# Nanobody variants against a PilZ domain-containing protein

Target, a PilZ domain-containing protein from Gammaproteobacteria: MNEQRKHPRTELALEVKISHQAMASVVLLTRDISESGVFVVTDGTVLPSVGSVVEGQVQGEMEDPPLVRMEVVRVEPDGVGLRFLTDD

Starting nanobody, numbered sequentially along the chain: EVQLVESGGGVVQPGGSLRLSCAASGFIIGSYPSYWYRQAAGIERELIAAILSSGRIHYVDSVKGRFTISRDNSENTMYLQMNSLRAEDTGLYYCATIDIRSLLNPKLYWGQGTLVTVSS

Structure prediction before any mutation:
């Protein structure tokens, strides 16, 4: 097997603040993360529909963590798949 | 120079208990999220418990009610109390922490693992 960086999902629980103009900001927990995206557990919290762009900020001791733009790409009963929007 | 060293693993019968420790050096354990993972033979390492940045505690369903994660900042040590152990809990147990600045590039630091064997 080639050990180039495939972008597998890593199980990882992080608190992420999700922001969008159509909703109050909410802190959600990730279930897994990859280089291309993150899955967040919503458990009844409504995020904008597939195709919408939201912003995420990791929560912690860092002052002013960077905003990461993400597109909603998948909605599941327990959570939402978000794809990172990183332009070259 | 970040180091995590697990201890407390051993052989126990089903229904038994073990207490795992994770001694940290090179950083202050209470300043970062703290995690326990486990890995059974032939299976990918799975997250089982966390103390999050807010101090909130998270467990996966398979261990809820049986395992308790805790932290003693004066000893720079994290713990996992494991009760009502089952055969499927057998595996290598790792503690971990993360240096996180953005969602785009998280970096996990791992201990070496301590073996837990649950057998009759």
């Amino acid at each position: 097997m080639n050990e180039q960086r495939k972008h597998p999902r890593t199980e990882l629980a992080l608190e992420v603040k999700i922001s969008h103009q159509a909703m109050a900001s909410v802190v959600l927990l990730t279930r897994d993360i990859s280089e291309s995206g993150v899955f967040v557990v919503t458990d009844g919290t409504v995020l904008p529909s597939v195709g919408s762009v939201v912003e995420g900020q990791v929560q912690g001791e860092m002052e002013d963590p960077p905003l990461v733009r993400m597109e909603v790409v998948r909605v599941e009963p327990d959570g939402v798949g978000l794809r990172f929007l990183t332009d070259d | 120079e970040v180091q995590l060293v697990e201890s407390g693993g051993g052989v126990v019968q089903p229904g038994g208990s073990l207490r795992l420790s994770c001694a940290a050096s090179g950083f202050i354990i209470g300043s970062y999220p703290s995690y326990w993972y486990r890995q059974a033979a032939g299976i990918e390492r799975e997250l089982i418990a966390a103390i999050l940045s807010s101090g909130r505690i998270h467990y996966v369903d398979s261990v809820k009610g049986r395992f308790t994660i805790s932290r003693d900042n004066s000893e720079n040590t994290m713990y996992l109390q494991m009760n009502s152990l089952r055969a499927e809990d057998t595996g290598l147990y790792y503690c971990a922490t993360i240096d996180i600045r953005s969602l785009l590039n998280p970096k996990l630091y791992w201990g070496q693992g301590t073996l837990v064997t649950v057998s009759s």

All structures and all effects of substitutions come from computational prediction, not measurement.

## The target's L12 to E15 strand and nearby hydrophobic surface

The first variant carries Y35->A + L52->I. In the starting nanobody, the initial parent sequence, CDR1 residue Y35 lies against target L12 and A13 and hydrogen bonds to the latter's backbone, while CDR2 residue L52 touches target A13, E15 and L29. Predicted binding is much weaker. A35 makes no lasting contact, I52 misses target L29, and binder S54 loses its backbone hydrogen bond to target E15. Either substitution could be loosening the hold on this strand.

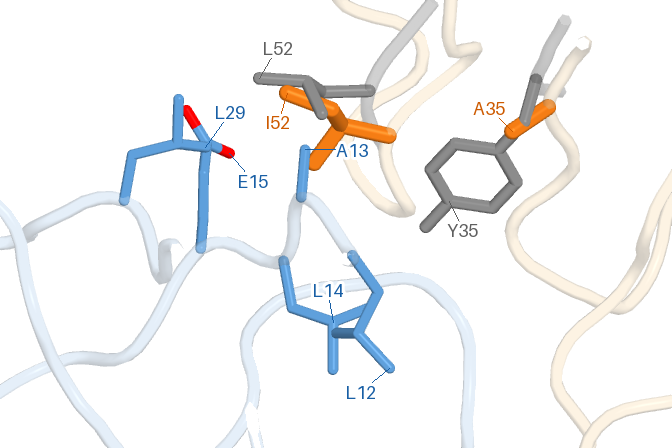
Y35->A + L52->I near target L12, A13, E15 and L29, with old side chains gray, new ones orange and target residues blue. The close-ups each come from a single predicted structure, whose polar contacts are dashed; the discussion ignores those that don't recur across predictions.

In CDR3, I98->L + I100->V changes I98, which touches target L12 and L14, and I100, which touches target L14 and V58. Predicted binding is essentially unchanged, and the parent sequence stays. Both new residues keep the same partners, suggesting that similar aliphatic side chains can cover this surface.

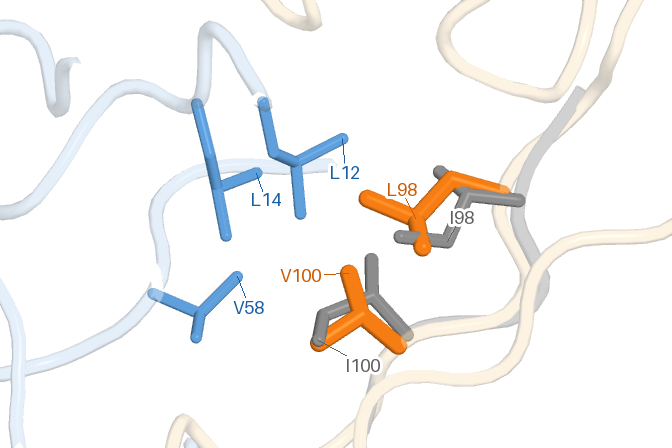
I98->L + I100->V beside target L12, L14 and V58.

Y35->A + R56->L replaces the tyrosine on target L12 and A13 along with a CDR2 arginine that grazes target E15 and L29. Binding is predicted to be far weaker. L56 rests on target E15, but A35 has no stable partner and binder I98 loses target L12 and L14. Both variants containing A35 fare poorly, which points to the missing tyrosine, although neither isolates it.

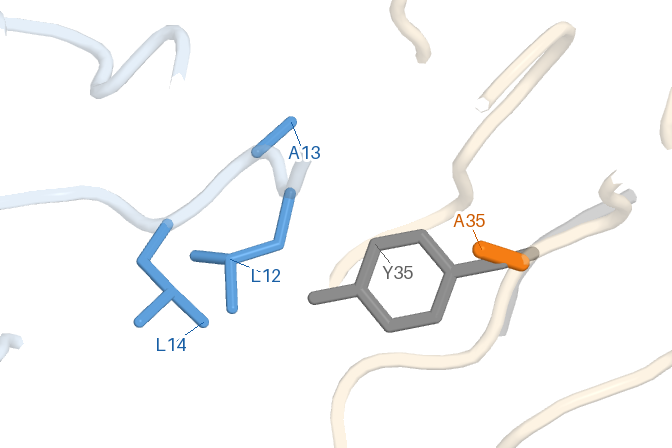
Y35->A beside target L12, A13 and L14.

I100->Y + L103->V alters two CDR3 residues, I100 on target L14 and V58, and L103 among target V16, M70 and F84. The pair weakens predicted binding sharply. Y100 adds target M62, while V103 sits against target P66 and V68 instead. Valine may be too short for the leucine's hydrophobic pocket, or the tyrosine may displace the loop.

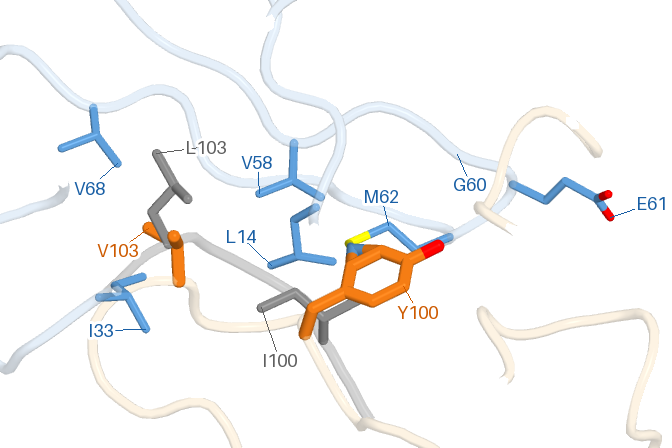
I100->Y + L103->V near target L14, V58, M62 and V68.

## CDR3 and the target's M62 to P66 loop

H58->Y + R101->Y replaces a CDR2 histidine touching target L29 and a CDR3 arginine touching target M62. Predicted binding is stronger, and this variant becomes the parent sequence. Y58 contacts target A13 and L29. Y101 lies along target M62, P65 and P66 and hydrogen bonds to the backbone of target D64. Aromatic rings pack well against proline and methionine, a plausible source of the gain, though this variant cannot separate the two substitutions.

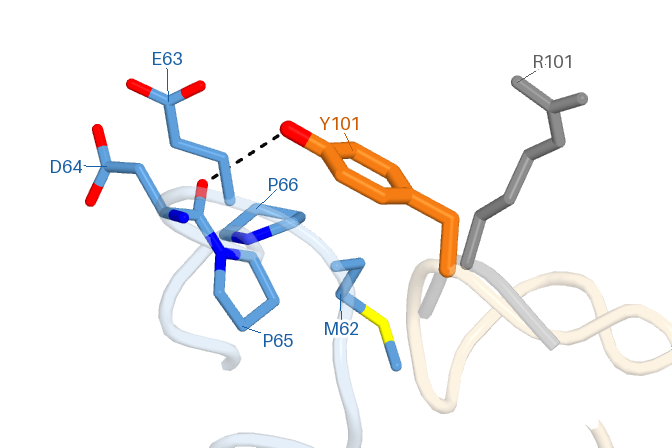
R101->Y beside the target loop from M62 to P66.

I29->L + L104->I involves I29 in CDR1, which has no regular partner, and L104 in CDR3, which touches target V68, F84 and T86. Predicted binding holds about level, and the pair is not carried forward. Binder L29 stays off the target, and I104 keeps target V68 and F84, probably the important part of that contact.

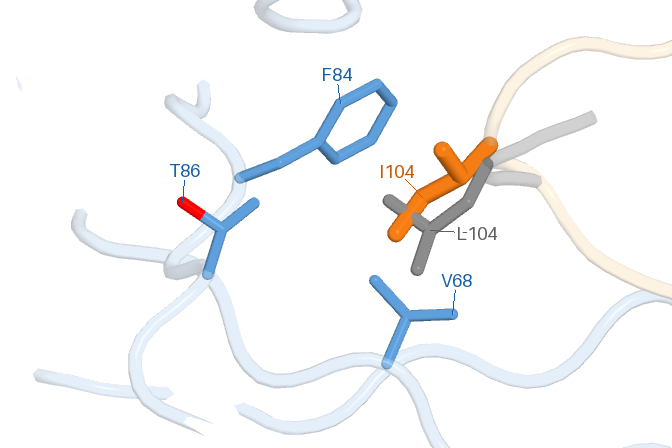
L104->I beside target V68, F84 and T86.

Y101->F + S102->Y changes the tyrosine on the target's M62 to P66 loop and the serine against target P66. The result is much weaker predicted binding. F101 lacks the hydroxyl that bonded to target D64 and retains only target M62, while Y102 finds no stable contact. Binder L103 also loses target M70, so the missing hydroxyl, the added bulk or both may unsettle CDR3.

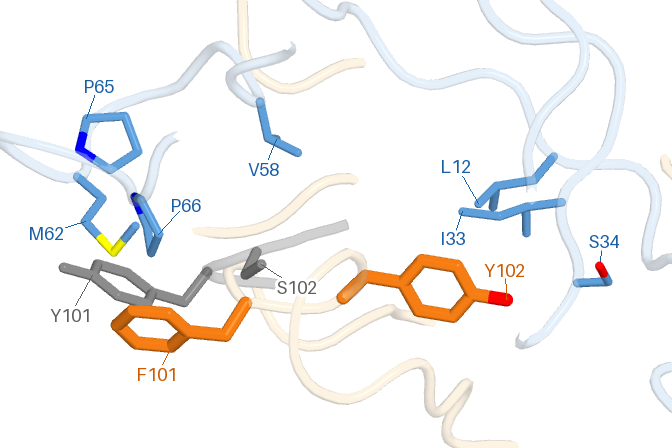
Y101->F + S102->Y near target M62, P65 and P66.

Y35->L + L103->E replaces the tyrosine on target L12 and A13 and the leucine now among target V16, V58, V68, M70 and F84. Predicted binding is far weaker. The variant cannot be placed reliably, so its contacts are unknown. Burying a carboxylate in a nonpolar pocket is likely costly, and leucine cannot supply the hydrogen bond of Y35.

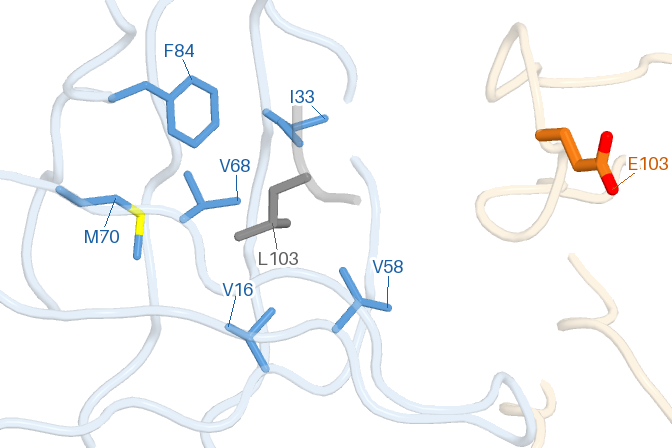
L103->E, laid onto the parent's pose, among target V16, V58, M70 and F84.

Y101->R + N105->D changes the tyrosine spanning target M62, P65 and P66 and a CDR3 asparagine with no consistent contact. Binding is predicted to be weaker. R101 touches only target M62, binder S102 leaves target P66, and D105 remains unengaged. Reduced coverage of the loop is the likely cause.

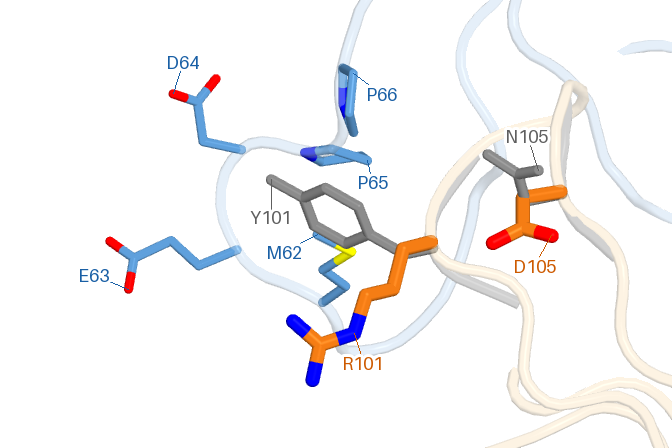
Y101->R + N105->D with target residues M62 to P66.

Y101->R alone replaces the same tyrosine, with its loop packing and its bond to target D64. Again predicted binding is weaker. R101 only brushes target P65 and P66, and the hydrogen bond is gone. Because binder Y58 is still present, this isolates a contribution from Y101.

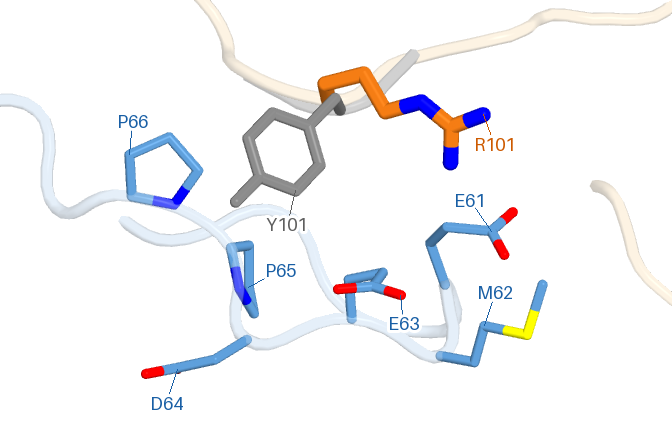
Y101->R beside target residues E61 to P66.

Y101->W + L108->V exchanges that loop-bound tyrosine along with a CDR3 leucine that skims target T10 and L12. Predicted binding becomes much weaker. W101 makes only glancing contact with target M62 and P66, as V108 does with target L12. The larger indole may not reproduce the fit and hydrogen bond of tyrosine, though V108 could share responsibility.

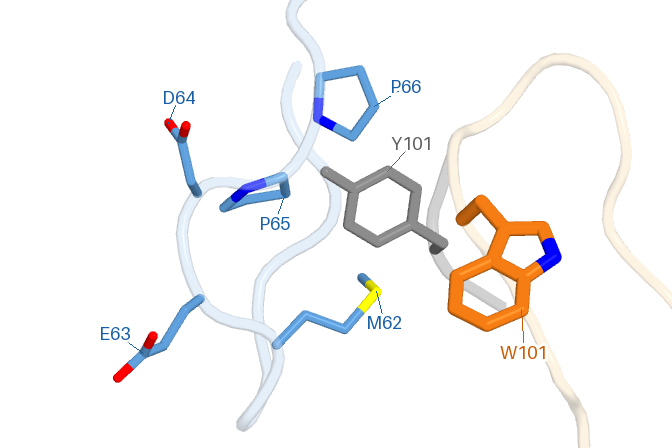
Y101->W beside target M62, D64, P65 and P66.

## CDR3 around target I33 and F84

In S102->R + L104->Y, the old serine touches target P66 and the old leucine touches target V68, F84 and T86. This variant has weaker predicted binding. R102 has no settled partner, and Y104 only grazes target E35, V68 and F84. Both larger side chains seem to fit less closely than those they replace.

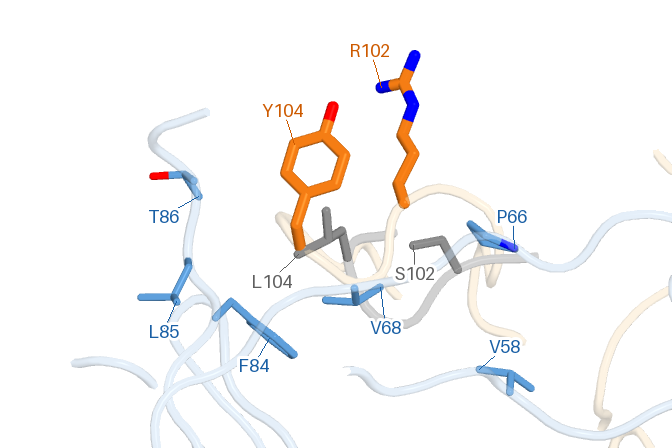
S102->R + L104->Y near target P66, V68, F84 and T86.

P106->Q + L108->I changes two lightly engaged residues, P106 near target I33 and L108 near target T10 and L12. Predicted binding comes out weaker. Yet Q106 packs against target I33 and bonds to the backbone of target S34, and I108 meets target T10. The contacts do not explain the decline.

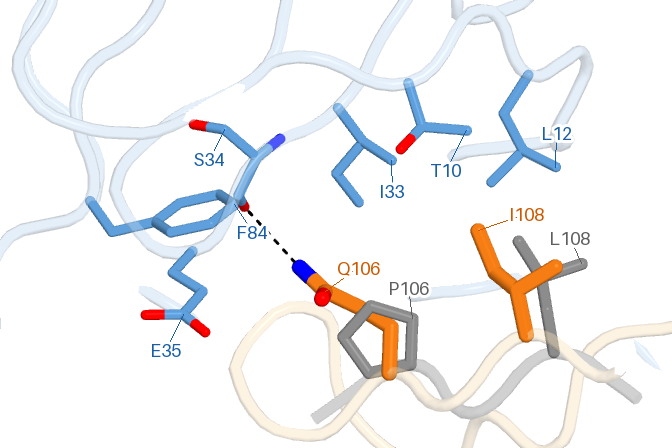
P106->Q + L108->I near target T10, L12, I33 and S34.

P106->Y replaces only the proline that brushes target I33. It gives stronger predicted binding and joins the parent sequence. Y106 rests against target I33, probably because its broad ring covers hydrophobic surface that proline hardly reaches.

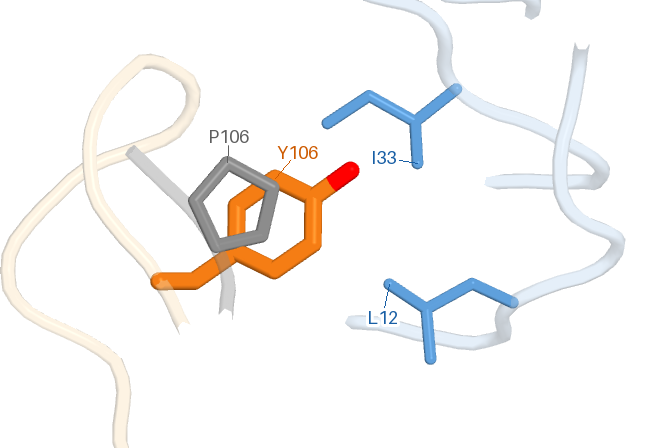
P106->Y beside target L12 and I33.

## The CDR2 contact and the hydrophobic surface under CDR3

Y58->H + I100->V restores histidine in place of a tyrosine now touching target A13, and shortens the isoleucine on target L14 and V58. Binding is predicted to be stronger, and both substitutions enter the parent sequence. H58 contacts target L29, and V100 keeps only target V58. These contacts offer no clear explanation, and neither substitution is tested alone.

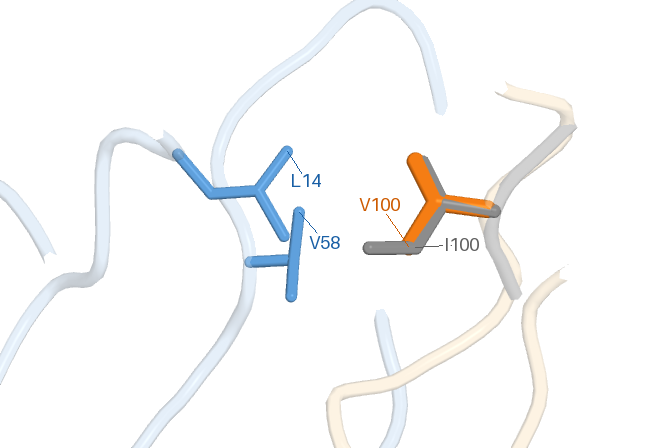
I100->V beside target L14 and V58.

L52->Y + L103->Y replaces L52, on target A13, E15 and L29, and L103, now among target V16, I33, V58, M70 and F84. Predicted binding is far weaker. No dependable arrangement of the complex emerges. One or both sites may lack room for a rigid ring with a polar tip.

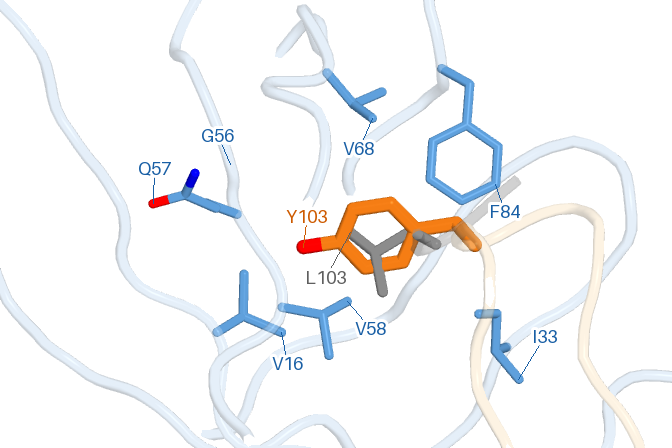
L103->Y among target V16, I33, V58 and F84.

L52->K + L108->Y changes the same leucine on target A13, E15 and L29, plus the one skimming target T10 and L12. Here too predicted binding is much weaker, and the pose is uncertain. Lysine might pair with target E15, but any such attraction appears outweighed by lost nonpolar packing or by the bulk of Y108.

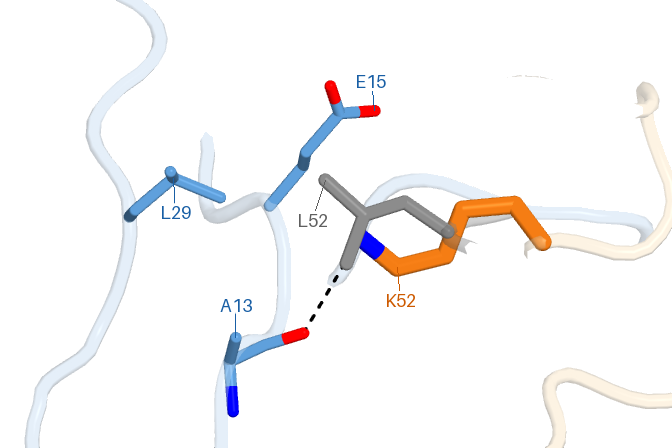
L52->K beside target A13, E15 and L29.

Y106->W enlarges the ring that lies on target I33. Predicted binding weakens greatly. The nanobody shifts, and W106 contacts target V16, V38, G56, V58, V68, M70 and F84, largely the pocket of binder L103. That leucine picks up target P66, while binder L52 and H58 lose target L29. Tryptophan seems to compete for the pocket at the expense of the wider interface.

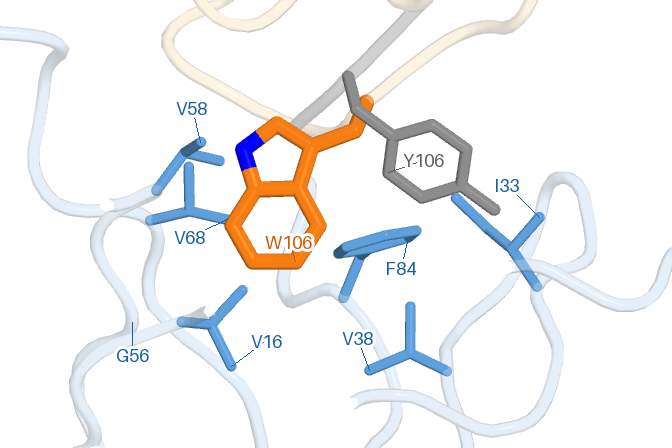
Y106->W, with the parent laid onto the variant's pose, near target V16, I33, V58 and F84.

I98->Q puts an amide in place of the isoleucine touching target L12 and L14. Much weaker predicted binding follows. Q98 retains only target L14. As leucine is tolerated here in an earlier pair, the likely problem is a polar group set against nonpolar side chains.

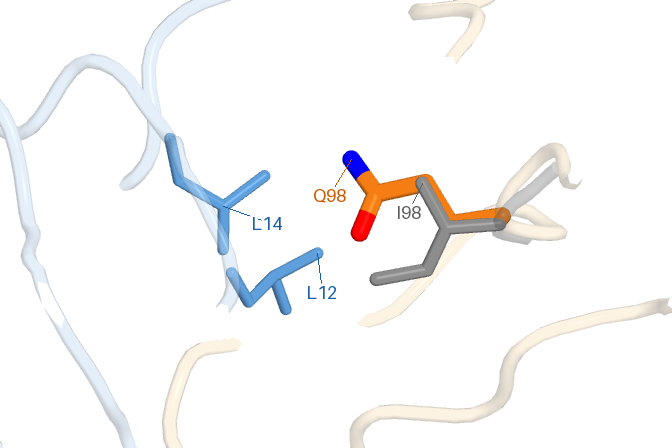
I98->Q beside target L12 and L14.

## The whole interface

The best design carries I100->V + R101->Y + P106->Y relative to the start. Its predicted binding is much stronger than the starting nanobody's, and its interface is modelled with confidence.

Its sequence: EVQLVESGGGVVQPGGSLRLSCAASGFIIGSYPSYWYRQAAGIERELIAAILSSGRIHYVDSVKGRFTISRDNSENTMYLQMNSLRAEDTGLYYCATIDVYSLLNYKLYWGQGTLVTVSS

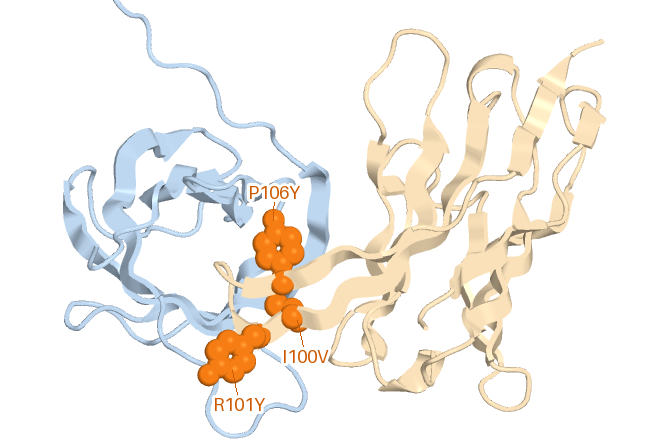
The final complex, with the target pale blue, the binder pale orange and side chains that differ from the start as orange spheres.

The predictions favor a binder that holds the target's E11 to E15 strand through both hydrogen bonds and packing. Binder Y35 bonds to target A13, binder Y37 and L47 to target E11, and binder S54 to target E15, while binder L52 and H58 cover target L29.

In CDR3, they favor aliphatic side chains at 98, 100 and 104, and leucine at 103 in the pocket formed by target V16, I33, V58, M70 and F84. Tyrosine is preferred at 101, along target M62 and P66, and at 106, on target I33. Both preferences are supported by single substitutions.

The predictions most directly disfavor glutamine at binder position 98, arginine at 101 and tryptophan at 106. Paired substitutions also argue, less certainly, against shrinking Y35, replacing L52 or L103, enlarging S102 or L104, and using other aromatics at 101.